Mutating a nanobody against a Chloroflexota ester cyclase

The target was an ester cyclase from Chloroflexota: MPDNNEHRKRLAQLAAELTAAWNAHDPQAAAALCAQDYEGENVGEAAPHRGPAGMAASVAAYLRAFPDLHFTVDDVVIEGERVVQVWRAHATHCGPLLNIPASGRSVQVRGASLLTFRDGKLWRALYIWDVAGVLRAIGLLPEL

The starting nanobody, numbered sequentially rather than by an antibody scheme, was: EVQLVESGGGLVQAGGSLRLSCVASGITLDGNVVAWYRQPPGNERDWVATIPDTITFSADSVKGRFTVSRDNAKNTLYLQMNSLEPEDTATYYCWDEKENIWGQGTLVTVSS

Predicted structure:
């Protein structure tokens, strides 16, 4: 029977595998971590992405916009089946971001991911990040 | 009414090929994340392949054997299945992420 410390190590490993899939630019690896009924909410988007297919599509869309996207995880908090990763992302805006044409500008953004695991798979995610900061960096909002 | 209708399933010998179609009505597939899933007998529904734009992604179990594509003018999603194996036996479902809707499924049976 796994103890609480072993369970926390397992969740930390699963969350790190998700970050690794993003940093490897591997939408299929990210999809493989997801439950079939996975839902991910991204505060920069109007609707959640769903299942392994939705995860692969979401990762691919951000990599199309930011082909050099790289995440650094600064802190991790684990409670029950939930993991919060606090991260920074670095990228160059070299492709379309939704309906926004490439600007060629560098971006650096902070965010957090609330990840809920179920039966060893990513079941729910909430991605909260500085959308306004990205829009400012690419020239669509004024400097503050 | 939004509807997805799969067709093209049937009985096929191992090593054979089959092409599935999914016709959408009441919704435009262009610009949507669309996918194929399958449910083997007595098992949970598993992701097979998706085409969010022009690039495709597929599960490792079907990589190199199955190809997802779509024809936006016909509002139709396709799954070309080659080198079929008995473990590919399943009901295959078409899915649209935006509306979170499923077709009724089409049964594929692969015999030894």
């Amino acid at each position: 029977m796994p103890d609480n410390n072993e369970h926390r190590k397992r969740l930390a490993q699963l969350a790190a595998e998700l970050t690794a899939a993003w940093n490897a630019h591997d939408p299929q690896a990210a999809a493989a971590l997801c439950a079939q009924d996975y839902e991910g909410e991204n505060v920069g988007e109007a609707a959640p992405h769903r299942g392994p297919a939705g995860m692969a599509a979401s990762v691919a869309a951000y990599l199309r916009a930011f082909p050099d996207l790289h995440f650094t995880v600064d802190d991790v908090v684990i409670e029950g089946e939930r993991v919060v990763q606090v991260w920074r992302a670095h990228a160059t805006h070299c492709g379309p971001l939704l309906n926004i044409p490439a600007s060629g500008r560098s971006v650096q953004v902070r965010g957090a991911s609330l990840l809920t695991f179920r039966d060893g798979k990513l079941w729910r995610a909430l991605y909260i990040w500085d959308v306004a900061g990205v829009l400012r960096a690419i020239g669509l909002l004024p400097e503050l | 009414e939004v509807q997805l209708v799969e067709s093209g399933g049937g009985l096929v010998q191992a090593g054979g090929s089959l092409r599935l179609s999914c016709v959408a009505s009441g919704i435009t597939l262009d610009g949507n994340v669309v996918a194929w899933y399958r449910q083997p007998p007595g098992n949970e529904r598993d992701w097979v392949a998706t085409i969010p734009d022009t690039i495709t992604f597929s599960a490792d179990s079907v990589k190199g054997r199955f190809t997802v594509s779509r024809d936006n003018a016909k509002n139709t999603l396709y799954l070309q299945m080659n080198s079929l194996e008995p473990e590919d036996t399943a009901t295959y479902y078409c899915w649209d992420e935006k509306e979170n809707i499923w077709g009724q499924g089409t049964l594929v049976t692969v015999s030894s």

Every structure and outcome here was computed, and none was measured.

In our computational screen, the first mutation, V34T in CDR1, was predicted to strengthen binding. Neither valine nor threonine made a steady contact with the target, so the contacts do not explain the gain. Threonine keeps valine's branched shape while adding a hydroxyl, and it may have acted through the nanobody's own structure. This variant became the template, the best design so far and the base for the next trial.

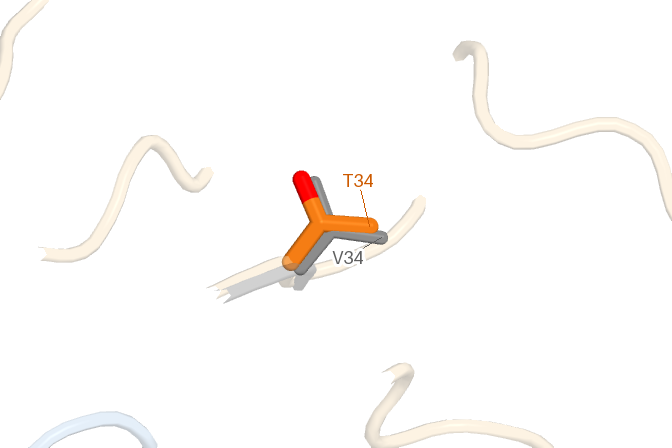
V34T, with no target residue near enough to draw; close-ups show the old side chain in gray, the new one in orange and target residues in blue. These views use one predicted model apiece and draw its polar contacts as dashes; the description keeps to bonds found in a majority of the models.

The T50I change in CDR2 seemed to hurt predicted binding badly. T50 had rested against A53 in a target helix, but with isoleucine there was no reliable docked model. An alanine lets a partner come very close to the helix backbone, so a larger side chain lacking the hydroxyl may have fitted poorly. The template kept T50.

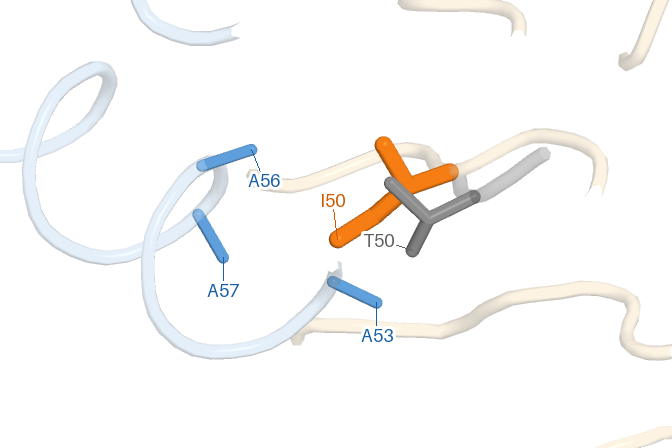
T50I beside target residues A53, A56 and A57.

It seemed that N100D, when placed in the template, was highly unfavorable to predicted binding. N100 in CDR3 had lain against the target's loop residue R50, and the variant could not be placed with confidence. An aspartate might be expected to suit an arginine, so this contact does not account for the loss. The mutation was dropped.

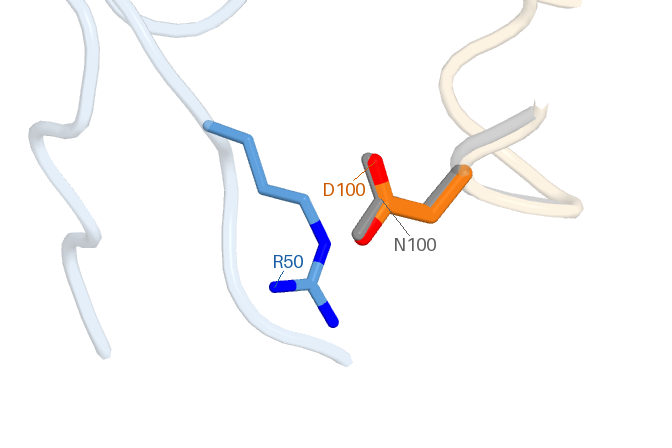
N100D laid onto the earlier design's pose, with target R50.

In the screen, T34L was predicted to weaken binding sharply. T34 had no steady partner on the target, yet leucine left the binding mode uncertain. Valine and threonine are both compact and branch close to the backbone, so the longer leucine may have disturbed the way CDR1 was supported. Threonine stayed.

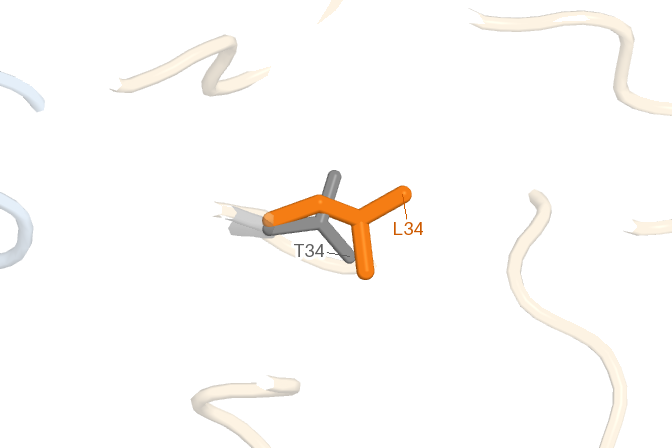
T34L laid onto the earlier design's pose, with no target residue close enough to draw.

The P52D change in CDR2 appeared to hurt in the prediction. Aspartate touched the target's A57 as proline had, and the binder's F57 picked up a contact with that same alanine. With no contact lost, a plausible cost was holding a charge against a methyl group that could offer it no compensation. P52 was retained.

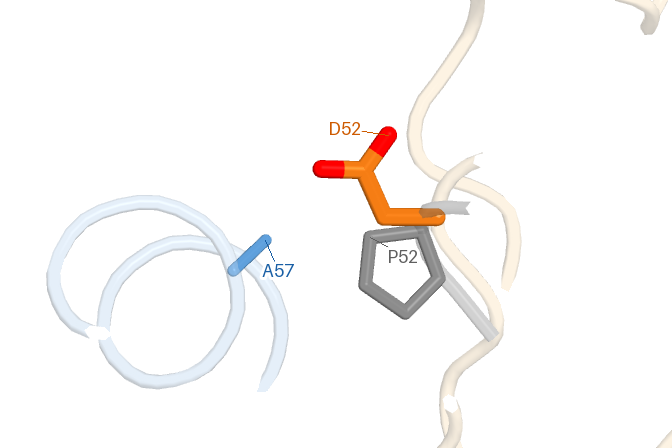
P52D next to target A57.

Placed in the template, S58I was strongly unfavorable to modelled binding. S58 in CDR2 only grazed the target's Q28 in this template, although its backbone had hydrogen-bonded to Q28 in the starting design. Isoleucine gave no trustworthy complex, perhaps because its bulk disturbed the local backbone, and it was rejected.

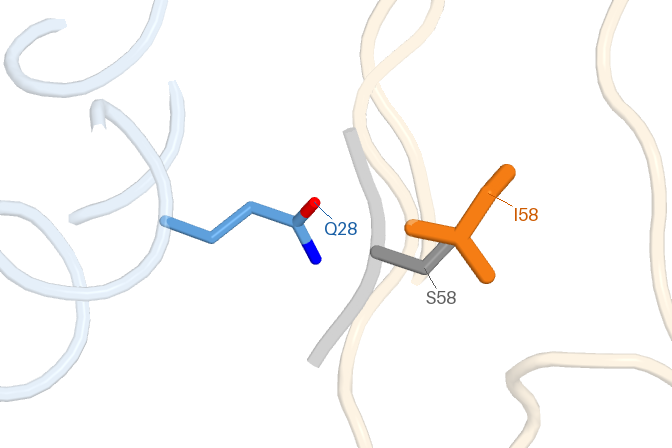
S58I with target Q28.

S58Y was predicted to weaken binding severely. In place of serine's glancing contact with target Q28, there was again no dependable pose. Tyrosine has a hydroxyl, as serine does, so size looked a likelier problem than polarity. The template was unchanged.

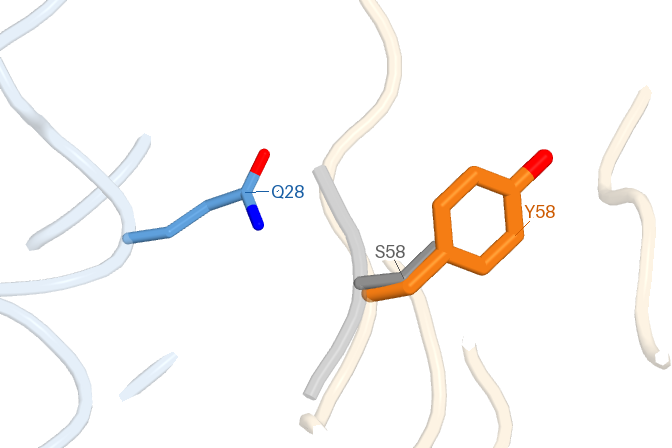
S58Y with target Q28.

The F57V change in CDR2 seemed to help predicted binding. Phenylalanine had spanned the target's P27, Q28, A56 and A60, whereas valine reached only P27 and Q28. The framework made up ground, however: the binder's W47 now also packed against target Q28 and A56, and the backbone hydrogen bond to target Q36 passed from W47 to the binder's R45. Removing the ring probably let the framework settle better against the helices. V34T/F57V became the template.

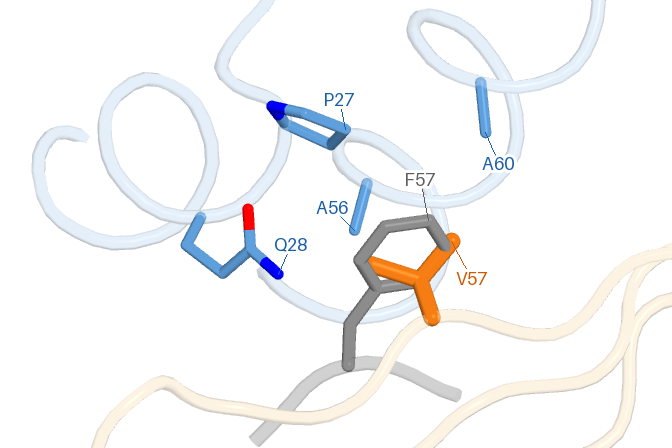
F57V among target residues P27, Q28, A56 and A60.

In that template, W95A appeared very unfavorable to computed binding. W95 in CDR3 had bridged the target's loop residue R50 and helical A53, and without it no convincing complex formed. A broad indole can lie along an arginine and cover an alanine at once, which a lone methyl cannot do. Tryptophan was kept.

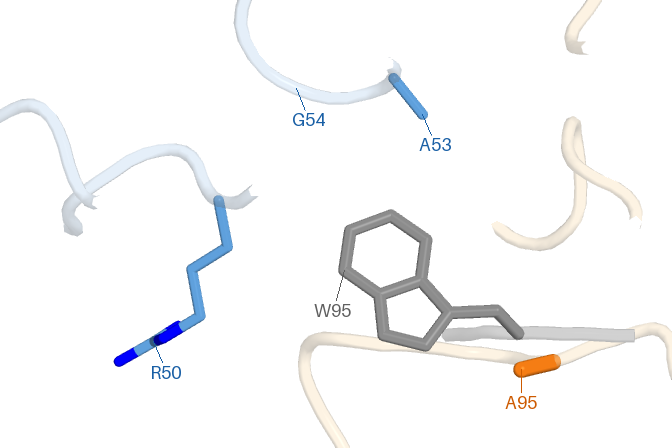
W95A with target residues R50, A53 and G54.

Our screen predicted that T50Y would greatly weaken binding. Threonine had been in contact with target A53, and the tyrosine variant had no well-defined pose. Taken with T50I, this suggested too little room against the helix for a larger residue, whether aliphatic or aromatic. T50 remained.

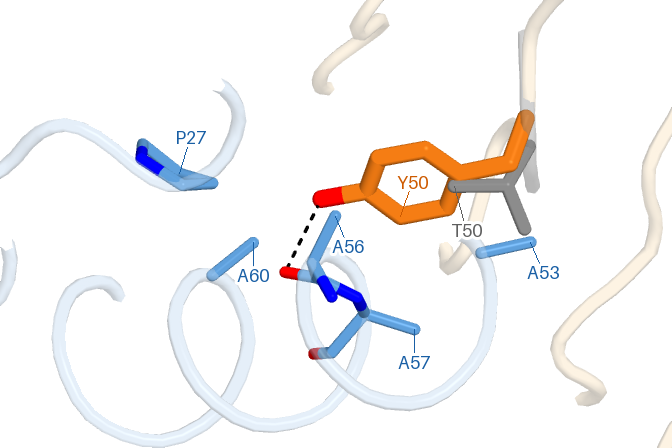
T50Y with target residues P27, A53, A56, A57 and A60.

The E97I change in CDR3 seemed to do serious harm to predicted binding. E97 had packed against the target's H49 and R50, hydrogen-bonding to H49 and to the backbone of R50. Isoleucine's side chain can make neither bond, which probably explains why the variant could not be docked reliably. It was not carried forward.

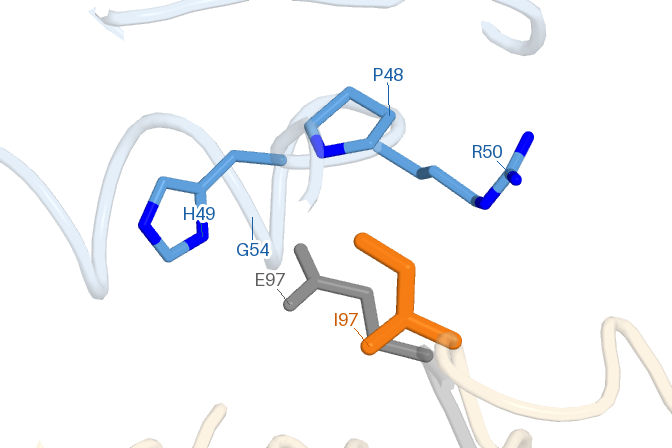
E97I laid onto the earlier design's pose, with target residues P48, H49, R50 and G54.

It seemed that S58F, too, was markedly unfavorable to predicted binding. In this template the backbone of S58 hydrogen-bonded to target Q28, which F58 merely brushed, and the binder's D53 lost its salt bridge to target R64. The binder did gain a hydrogen bond from T50 to the backbone of target A53, along with packing of T54 on target R64 and V57 on target A56, but these did not compensate. Bulk at position 58 apparently shifted CDR2, and serine stayed.

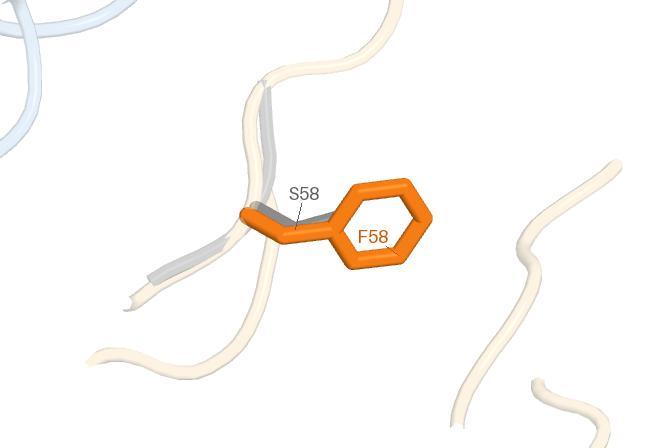
S58F, with no target residue close enough to draw.

D53G in CDR2 was predicted to leave binding essentially unchanged. The aspartate's salt bridge to target R64 disappeared, and glycine made no lasting contact. The bridge therefore seemed to contribute little on balance, as often happens when charges can be satisfied by water instead. With no gain, the template kept D53.

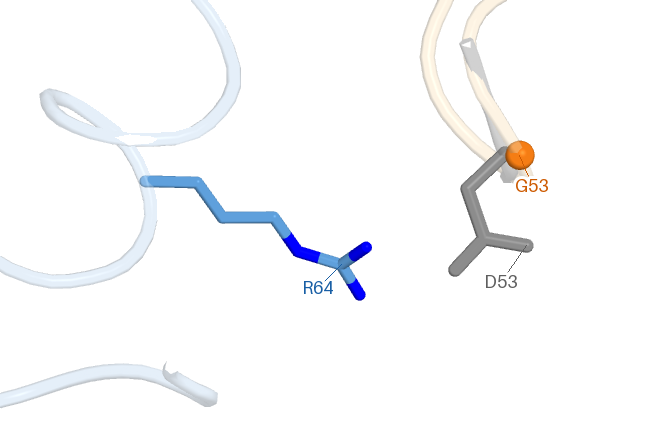
D53G opposite target R64.

The P52Y change seemed to help in the prediction. Proline had touched only target A57, while tyrosine extended along the helix to A61 as well. The binder's I55 also gained contact with A61, V57 reached target A56, and T50 hydrogen-bonded to the backbone of target A53. An uncharged ring presumably suited this alanine-rich surface, covering it as neither proline nor aspartate could. The mutation joined the template.

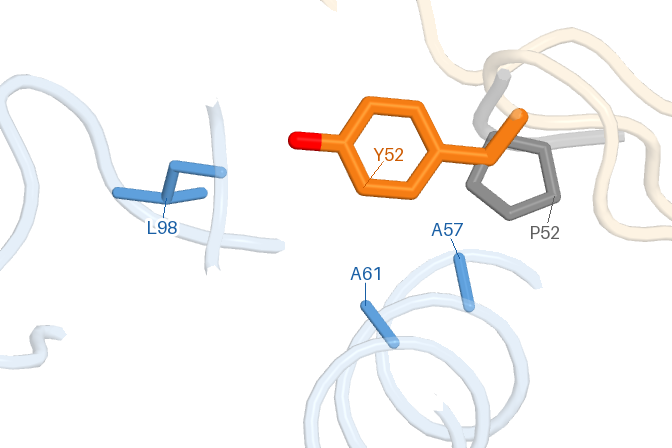
P52Y with target residues A57, A61 and L98.

Introduced into this template, A35P in CDR1 looked deeply unfavorable to modelled binding. A35 had only just reached target A53, yet the proline variant had no credible pose. So light a contact hardly explains the loss; more likely proline, which lacks an amide hydrogen and restricts the backbone, distorted the strand. Alanine was retained.

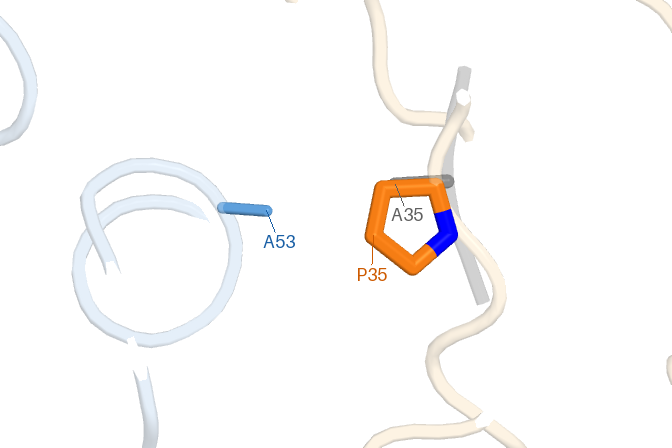
A35P near target A53.

The best design overall was V34T/P52Y/F57V, which had a confidently modelled interface and was predicted to bind far better than the starting nanobody. Its sequence was: EVQLVESGGGLVQAGGSLRLSCVASGITLDGNVTAWYRQPPGNERDWVATIYDTITVSADSVKGRFTVSRDNAKNTLYLQMNSLEPEDTATYYCWDEKENIWGQGTLVTVSS

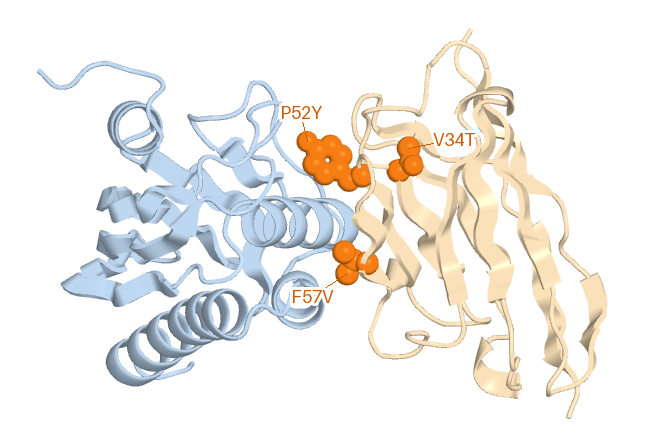
The final complex, with the target in pale blue, the binder in pale orange and the side chains that differ from the start as orange spheres.

For this target, the predictions favor close, largely nonpolar coverage of the helical surface around A53, A56, A57 and A61, with hydrogen bonds to the neighboring loop. On the binder, that means a small threonine at 50 against target A53, an aromatic tyrosine at 52 over A57 and A61, and a compact valine at 57 beside P27 and Q28. The binder's V33, Y37 and W47 also packed on these helices, though none was varied. At the target's H49 and R50, the preferred binder residues are a broad tryptophan at 95, a hydrogen-bonding glutamate at 97 and a neutral asparagine at 100. Position 58 is best left as serine, and position 34, though out of contact, did best as threonine.

The predictions argue against larger side chains at binder positions 34, 50 and 58, aspartate at 52 or 100, proline at 35, and giving up the ring at 95 or the carboxylate at 97. The salt bridge from the binder's D53 to target R64 appears optional.